Side-chain choices in a minibinder for a Chloroflexota L,D-transpeptidase domain protein

The target is an L,D-TPase catalytic domain-containing protein from Chloroflexota, possibly just one domain of it: MTYAYEGDQIVASFLVSTGTWQHPTVTGQFHIYVKYVYADMAGPGYYLPDVPYVMYFYSGYGLHGTYWHSNFGTPMSHGCINLTIPDAEWLFYWADVGTLVSIHE

The starting binder has 89 residues: QKSKKEVVEEYYKEIAEEQGEEAVKELRENMKKRIYNRRQGGKGKAAPYMRVSYKVSKKALSKISEDELLNEIYKDFMRAKRKQARIVV

The site has three parts. The binder's first two helices lie against the target strand running through His31, Tyr33 and Tyr36. A binder loop spanning positions 45 to 52 reaches target Tyr38, Asp50 and Tyr93. Finally, the binder's fourth helix passes target Asp96 and leads into a C-terminal strand, which pairs with the target strands around Tyr5 and Leu100. All structures and binding effects here are computed predictions, with no experimental measurement behind them.

1. With Val89 to Phe in place, the binder is predicted to match the starting design. At the tip of the binder strand, valine touches target Ile81 and Ile103. The larger ring also reaches Thr2, Val16, Leu63 and Val101, but the backbone hydrogen bond to target His104 is lost. The gain and loss may cancel, and Val89 stays.

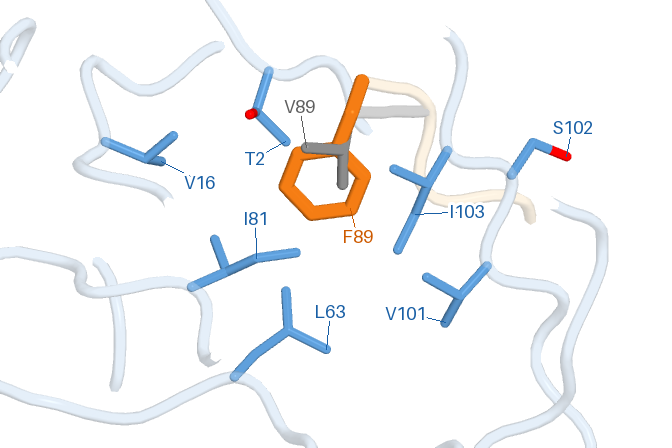
Val89 to Phe near target Leu63, Ile81 and Ile103, with the old side chain gray, the new one orange and target residues blue. Dashes in these pictures mark polar contacts in a single prediction; only those that persist from model to model count as bonds in the text.

2. Take Arg86 to Lys, which leaves predicted binding about the same. Lysine keeps the strand's backbone bond to target Tyr5 and its contact with Leu100, but no longer rests against Tyr5 or bonds to the Gly7 backbone. Those extras seem to contribute little. Arg86 stays.

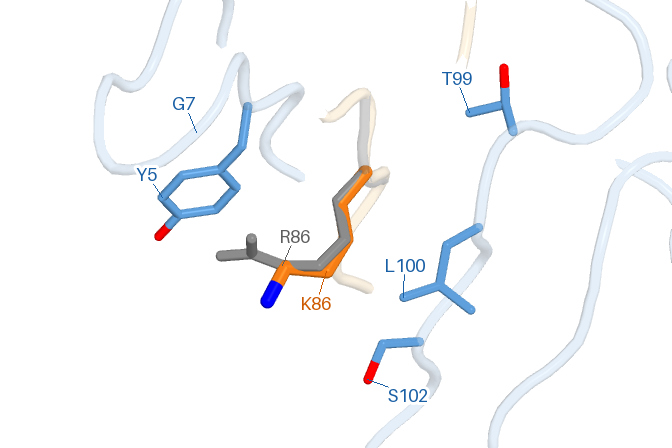
Arg86 to Lys beside target Tyr5, Gly7 and Leu100.

3. The Gln84 to Gly variant is expected to bind about as tightly as the best design so far, which is still the start. This loop residue, just ahead of the strand, loses its packing against target Gly7 but keeps their backbone hydrogen bond, which needs no side chain. Gln84 is retained.

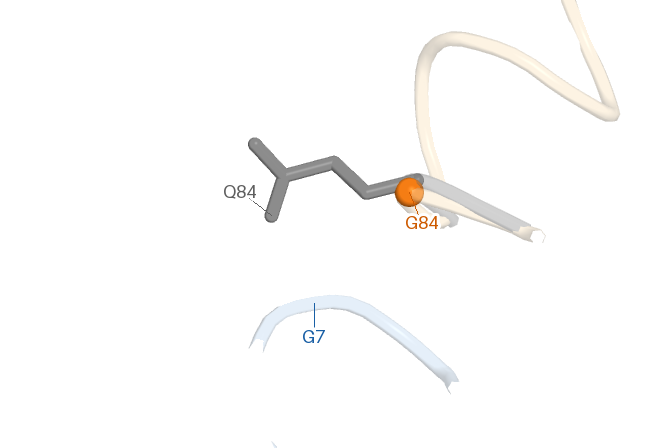
Gln84 to Gly beside target Gly7.

4. With Ala46 to Trp, the modelled complex is about as favorable as before. Alanine in the binder loop only grazes target Val37 and Tyr93, whereas tryptophan lies against Tyr93. Meanwhile, binder Lys45 loses its salt bridge to target Glu89, and binder Tyr11 its contact with target Val97, perhaps offsetting the gain. Ala46 stays.

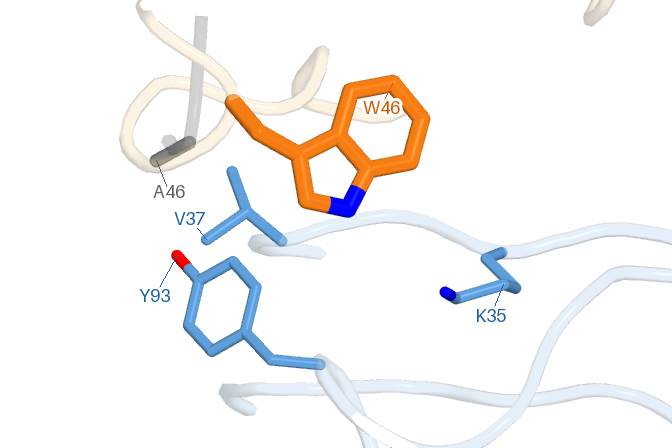
Ala46 to Trp with target Lys35, Val37 and Tyr93.

5. With Val52 to Pro, the binder is predicted to grip the target better. Both residues sit against target Tyr36 and Ala39, so the new contacts come from neighbors: binder Tyr49 meets target Tyr36, and binder Arg51 forms a salt bridge with target Asp40. Proline restricts the backbone and may hold the loop in a shape that suits this surface. Pro52 is carried forward.

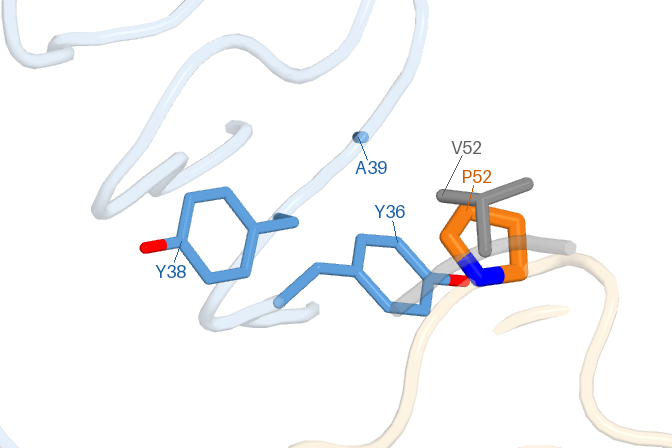
Val52 to Pro with target Tyr36, Tyr38 and Ala39.

6. With Tyr11 to Phe added, the binder is predicted to outperform the best design so far. The first-helix ring still touches target His31, Val97 and Gly98, but its hydrogen bonds to the Ile32 and Gly98 backbone disappear. Binder Ile15 gains contact with target His31, and binder Ala85 a backbone bond to target Leu100. Accommodating the hydroxyl may cost more than its bonds repay. Phe11 is kept.

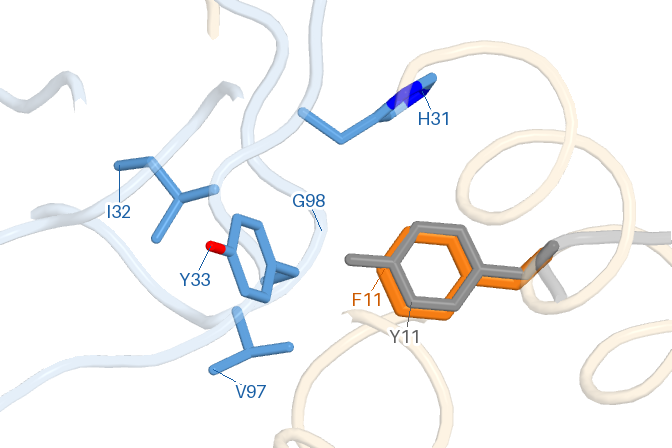
Tyr11 to Phe among target His31, Ile32, Val97 and Gly98.

7. Consider Ala46 to Phe, which makes no real difference to predicted binding. The ring turns alanine's glancing approach to target Val37 and Tyr93 into proper contact, and binder Lys45 gains a backbone hydrogen bond to Tyr93. As with tryptophan, covering more of this patch brings no evident benefit, so Ala46 remains.

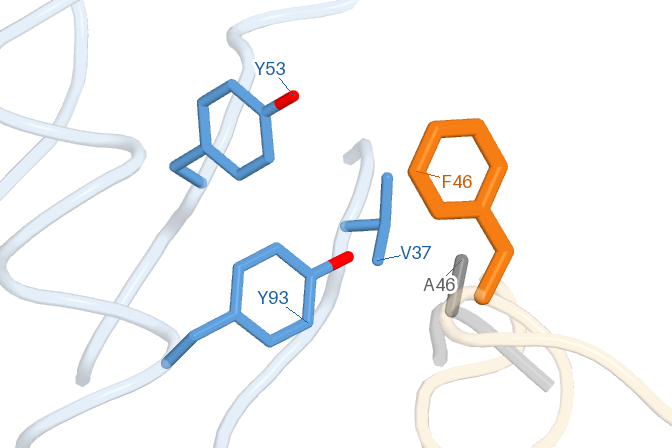
Ala46 to Phe with target Val37, Tyr53 and Tyr93.

8. The Gln19 to Ala variant is predicted to bind more tightly than the best design so far. This first-helix position gives up hydrogen bonds to the backbone of target Phe57 and Ser59 while staying against Tyr33 and Tyr58. Alanine favors helices and has no flexible polar group to immobilize, either of which could explain the gain. Ala19 joins Phe11 and Pro52.

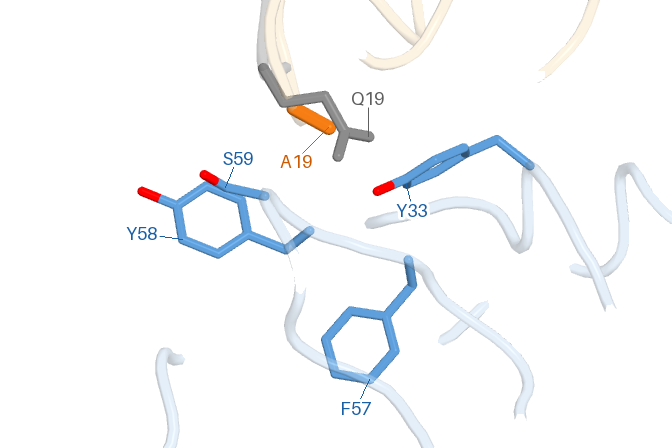
Gln19 to Ala with target Tyr33, Phe57, Tyr58 and Ser59.

9. After Lys45 to Trp, the modelled complex is less favorable. The loop lysine lies along target Tyr93, whereas tryptophan leaves that ring and only brushes Tyr38. Binder Tyr49 also loses contact with target Tyr36, suggesting that the bulky indole unsettles the loop. Lys45 stays.

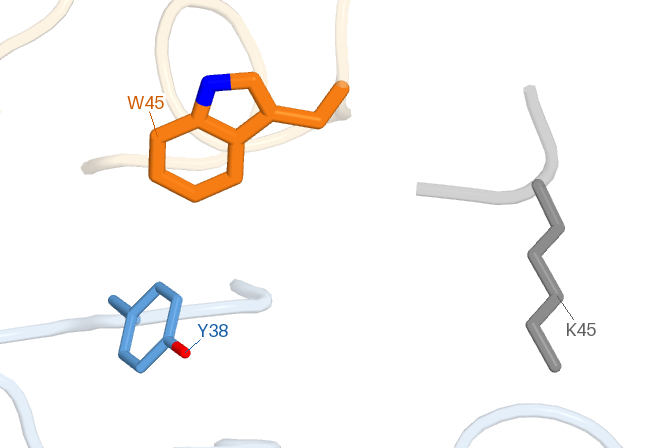
Lys45 to Trp near target Tyr38, with the old binder overlaid on the new pose.

10. With Ile87 to Val, the predicted grip is about the same. The shorter side chain loses contact with target Leu91, Trp94 and Thr99, yet the backbone bonds to Leu100 and Ser102 survive. Both residues are beta-branched and suit a strand, so pairing may matter more here than reach. Ile87 is retained.

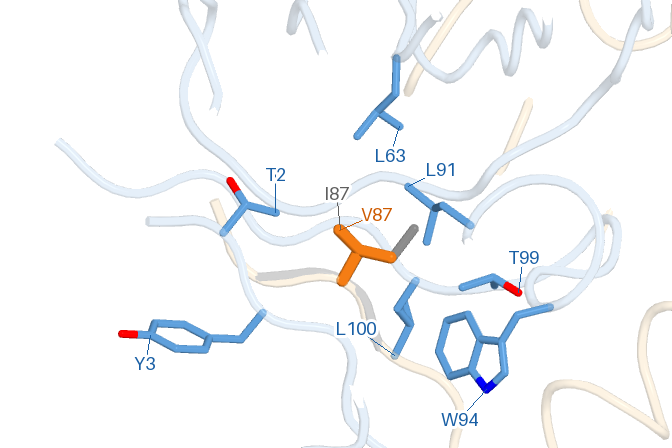
Ile87 to Val among target Leu91, Trp94, Thr99 and Leu100.

11. With Gln84 to Glu in place, the binder is computed to match the best design so far. Glutamate keeps both the packing and the backbone bond to target Gly7, while binder Glu26 picks up contact with target Tyr33. Together with the glycine result, this suggests that position 84 works mainly through its backbone. Gln84 stays.

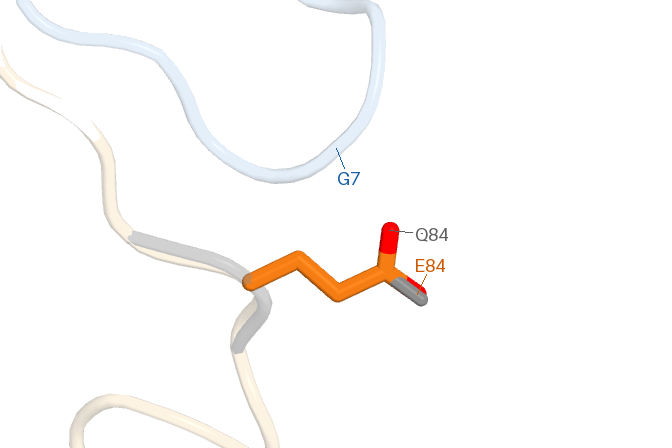
Gln84 to Glu beside target Gly7.

12. Now take Phe11 to Gln, which leaves predicted binding about level. The ring's contacts with target His31, Val97 and Gly98 give way to a hydrogen bond with His31. Binder Leu27 now touches target Tyr33 and Val97, and binder Phe77 also reaches Val97, although binder Ala85 loses its bond to target Leu100. The ring appears replaceable, perhaps because neighbors compensate. Phe11 remains.

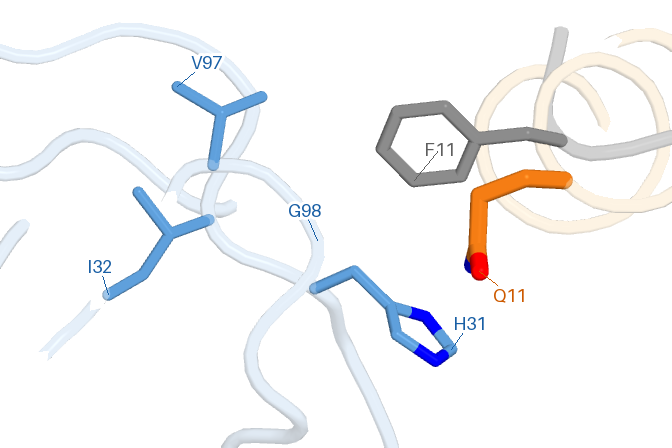
Phe11 to Gln among target His31, Ile32, Val97 and Gly98.

13. The Arg51 to Tyr variant is expected to bind less tightly than the best design so far. Either loop residue can lean on target Tyr38, but neutral tyrosine cannot replace the salt bridge to target Asp50. That lost charge pair is the likely cause, and Arg51 stays.

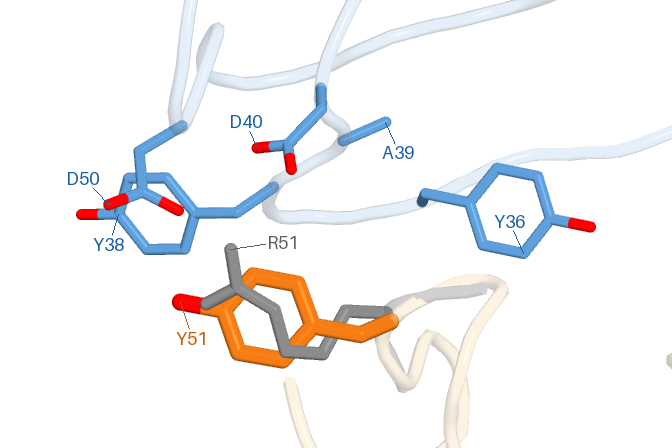
Arg51 to Tyr with target Tyr38, Asp40 and Asp50.

14. With Arg86 to Met, the modelled complex is about as favorable as before. Like lysine, methionine keeps the backbone bond to target Tyr5 and contact with Leu100, while losing the Tyr5 packing and the Gly7 bond. Even the positive charge seems dispensable here. Arg86 is retained.

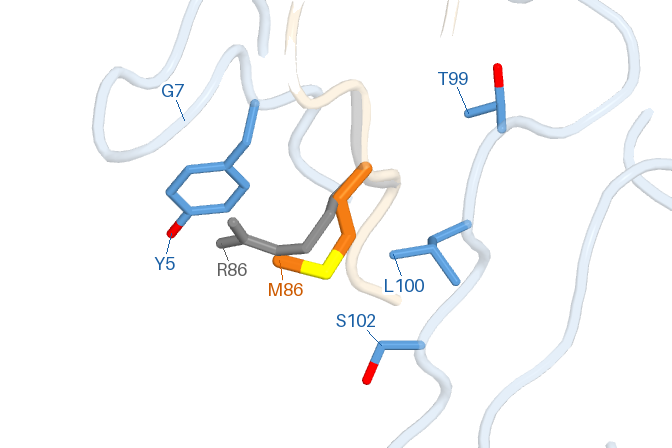
Arg86 to Met beside target Tyr5, Gly7 and Leu100.

15. With Glu14 to His, the binder is predicted to hold the target about equally well. Both side chains rest against target His31 from the first helix, so this contact apparently needs no negative charge. Glu14 stays.

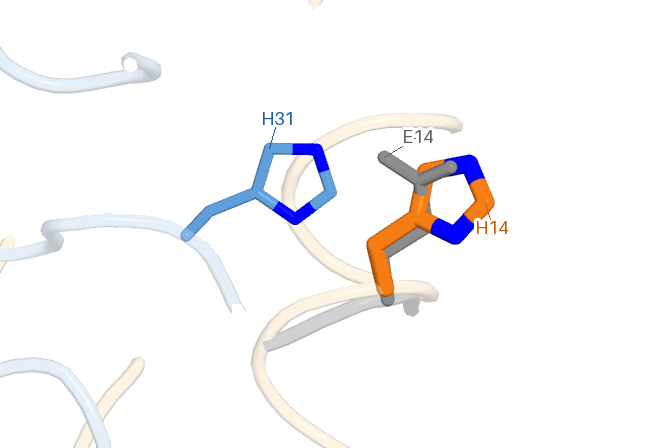
Glu14 to His beside target His31.

16. With Ala85 to Lys in place, the binder is predicted to match the best design so far. This strand residue keeps its contact with target Trp94 and its backbone bond to Leu100, adding a salt bridge to Asp96 and a hydrogen bond to the Trp94 backbone. However, binder Lys83 loses its own hold on Trp94, so one lysine may simply displace the other. Ala85 remains.

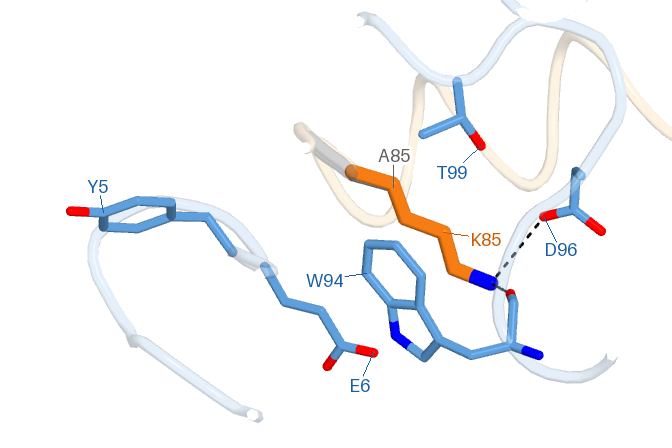
Ala85 to Lys with target Glu6, Trp94 and Asp96.

The best design overall combines the mutations Tyr11 to Phe, Gln19 to Ala and Val52 to Pro, and is predicted to bind far better than the start: QKSKKEVVEEFYKEIAEEAGEEAVKELRENMKKRIYNRRQGGKGKAAPYMRPSYKVSKKALSKISEDELLNEIYKDFMRAKRKQARIVV

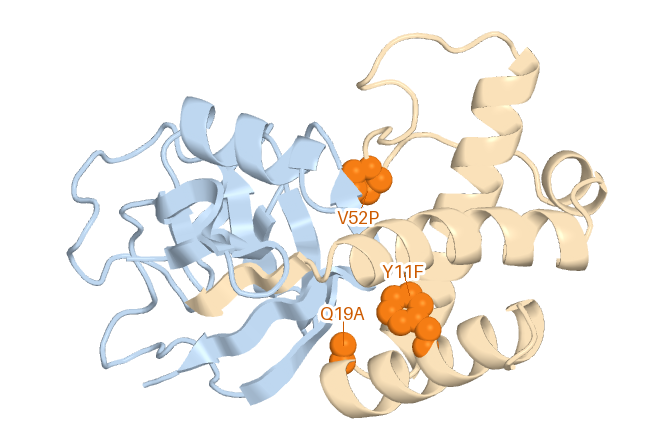
The whole final complex, with the target pale blue, the binder pale orange and side chains that differ from the start as orange spheres.

For this target, the predictions favor a binder whose first helix presents alanine at 19 to target Tyr33 and Tyr58, and phenylalanine at 11 to target His31, with glutamine a comparable alternative there. Tyrosine at 11 and glutamine at 19 fare worse despite their hydrogen bonds. In the binder loop, they favor proline at 52, arginine at 51 for target Asp50, and lysine at 45 along target Tyr93. Tryptophan at 45 and tyrosine at 51 are the choices to avoid, and an aromatic ring at 46 adds no predicted benefit.

The favored design also pairs its C-terminal strand with the target backbone, and the side chains tried singly at binder positions 84 to 87 and 89 make little predicted difference. Binder Tyr49, set against target Phe92 and Tyr93, and binder Arg79, paired with target Asp96, also form part of the modelled interface, though no trial tests what could replace them.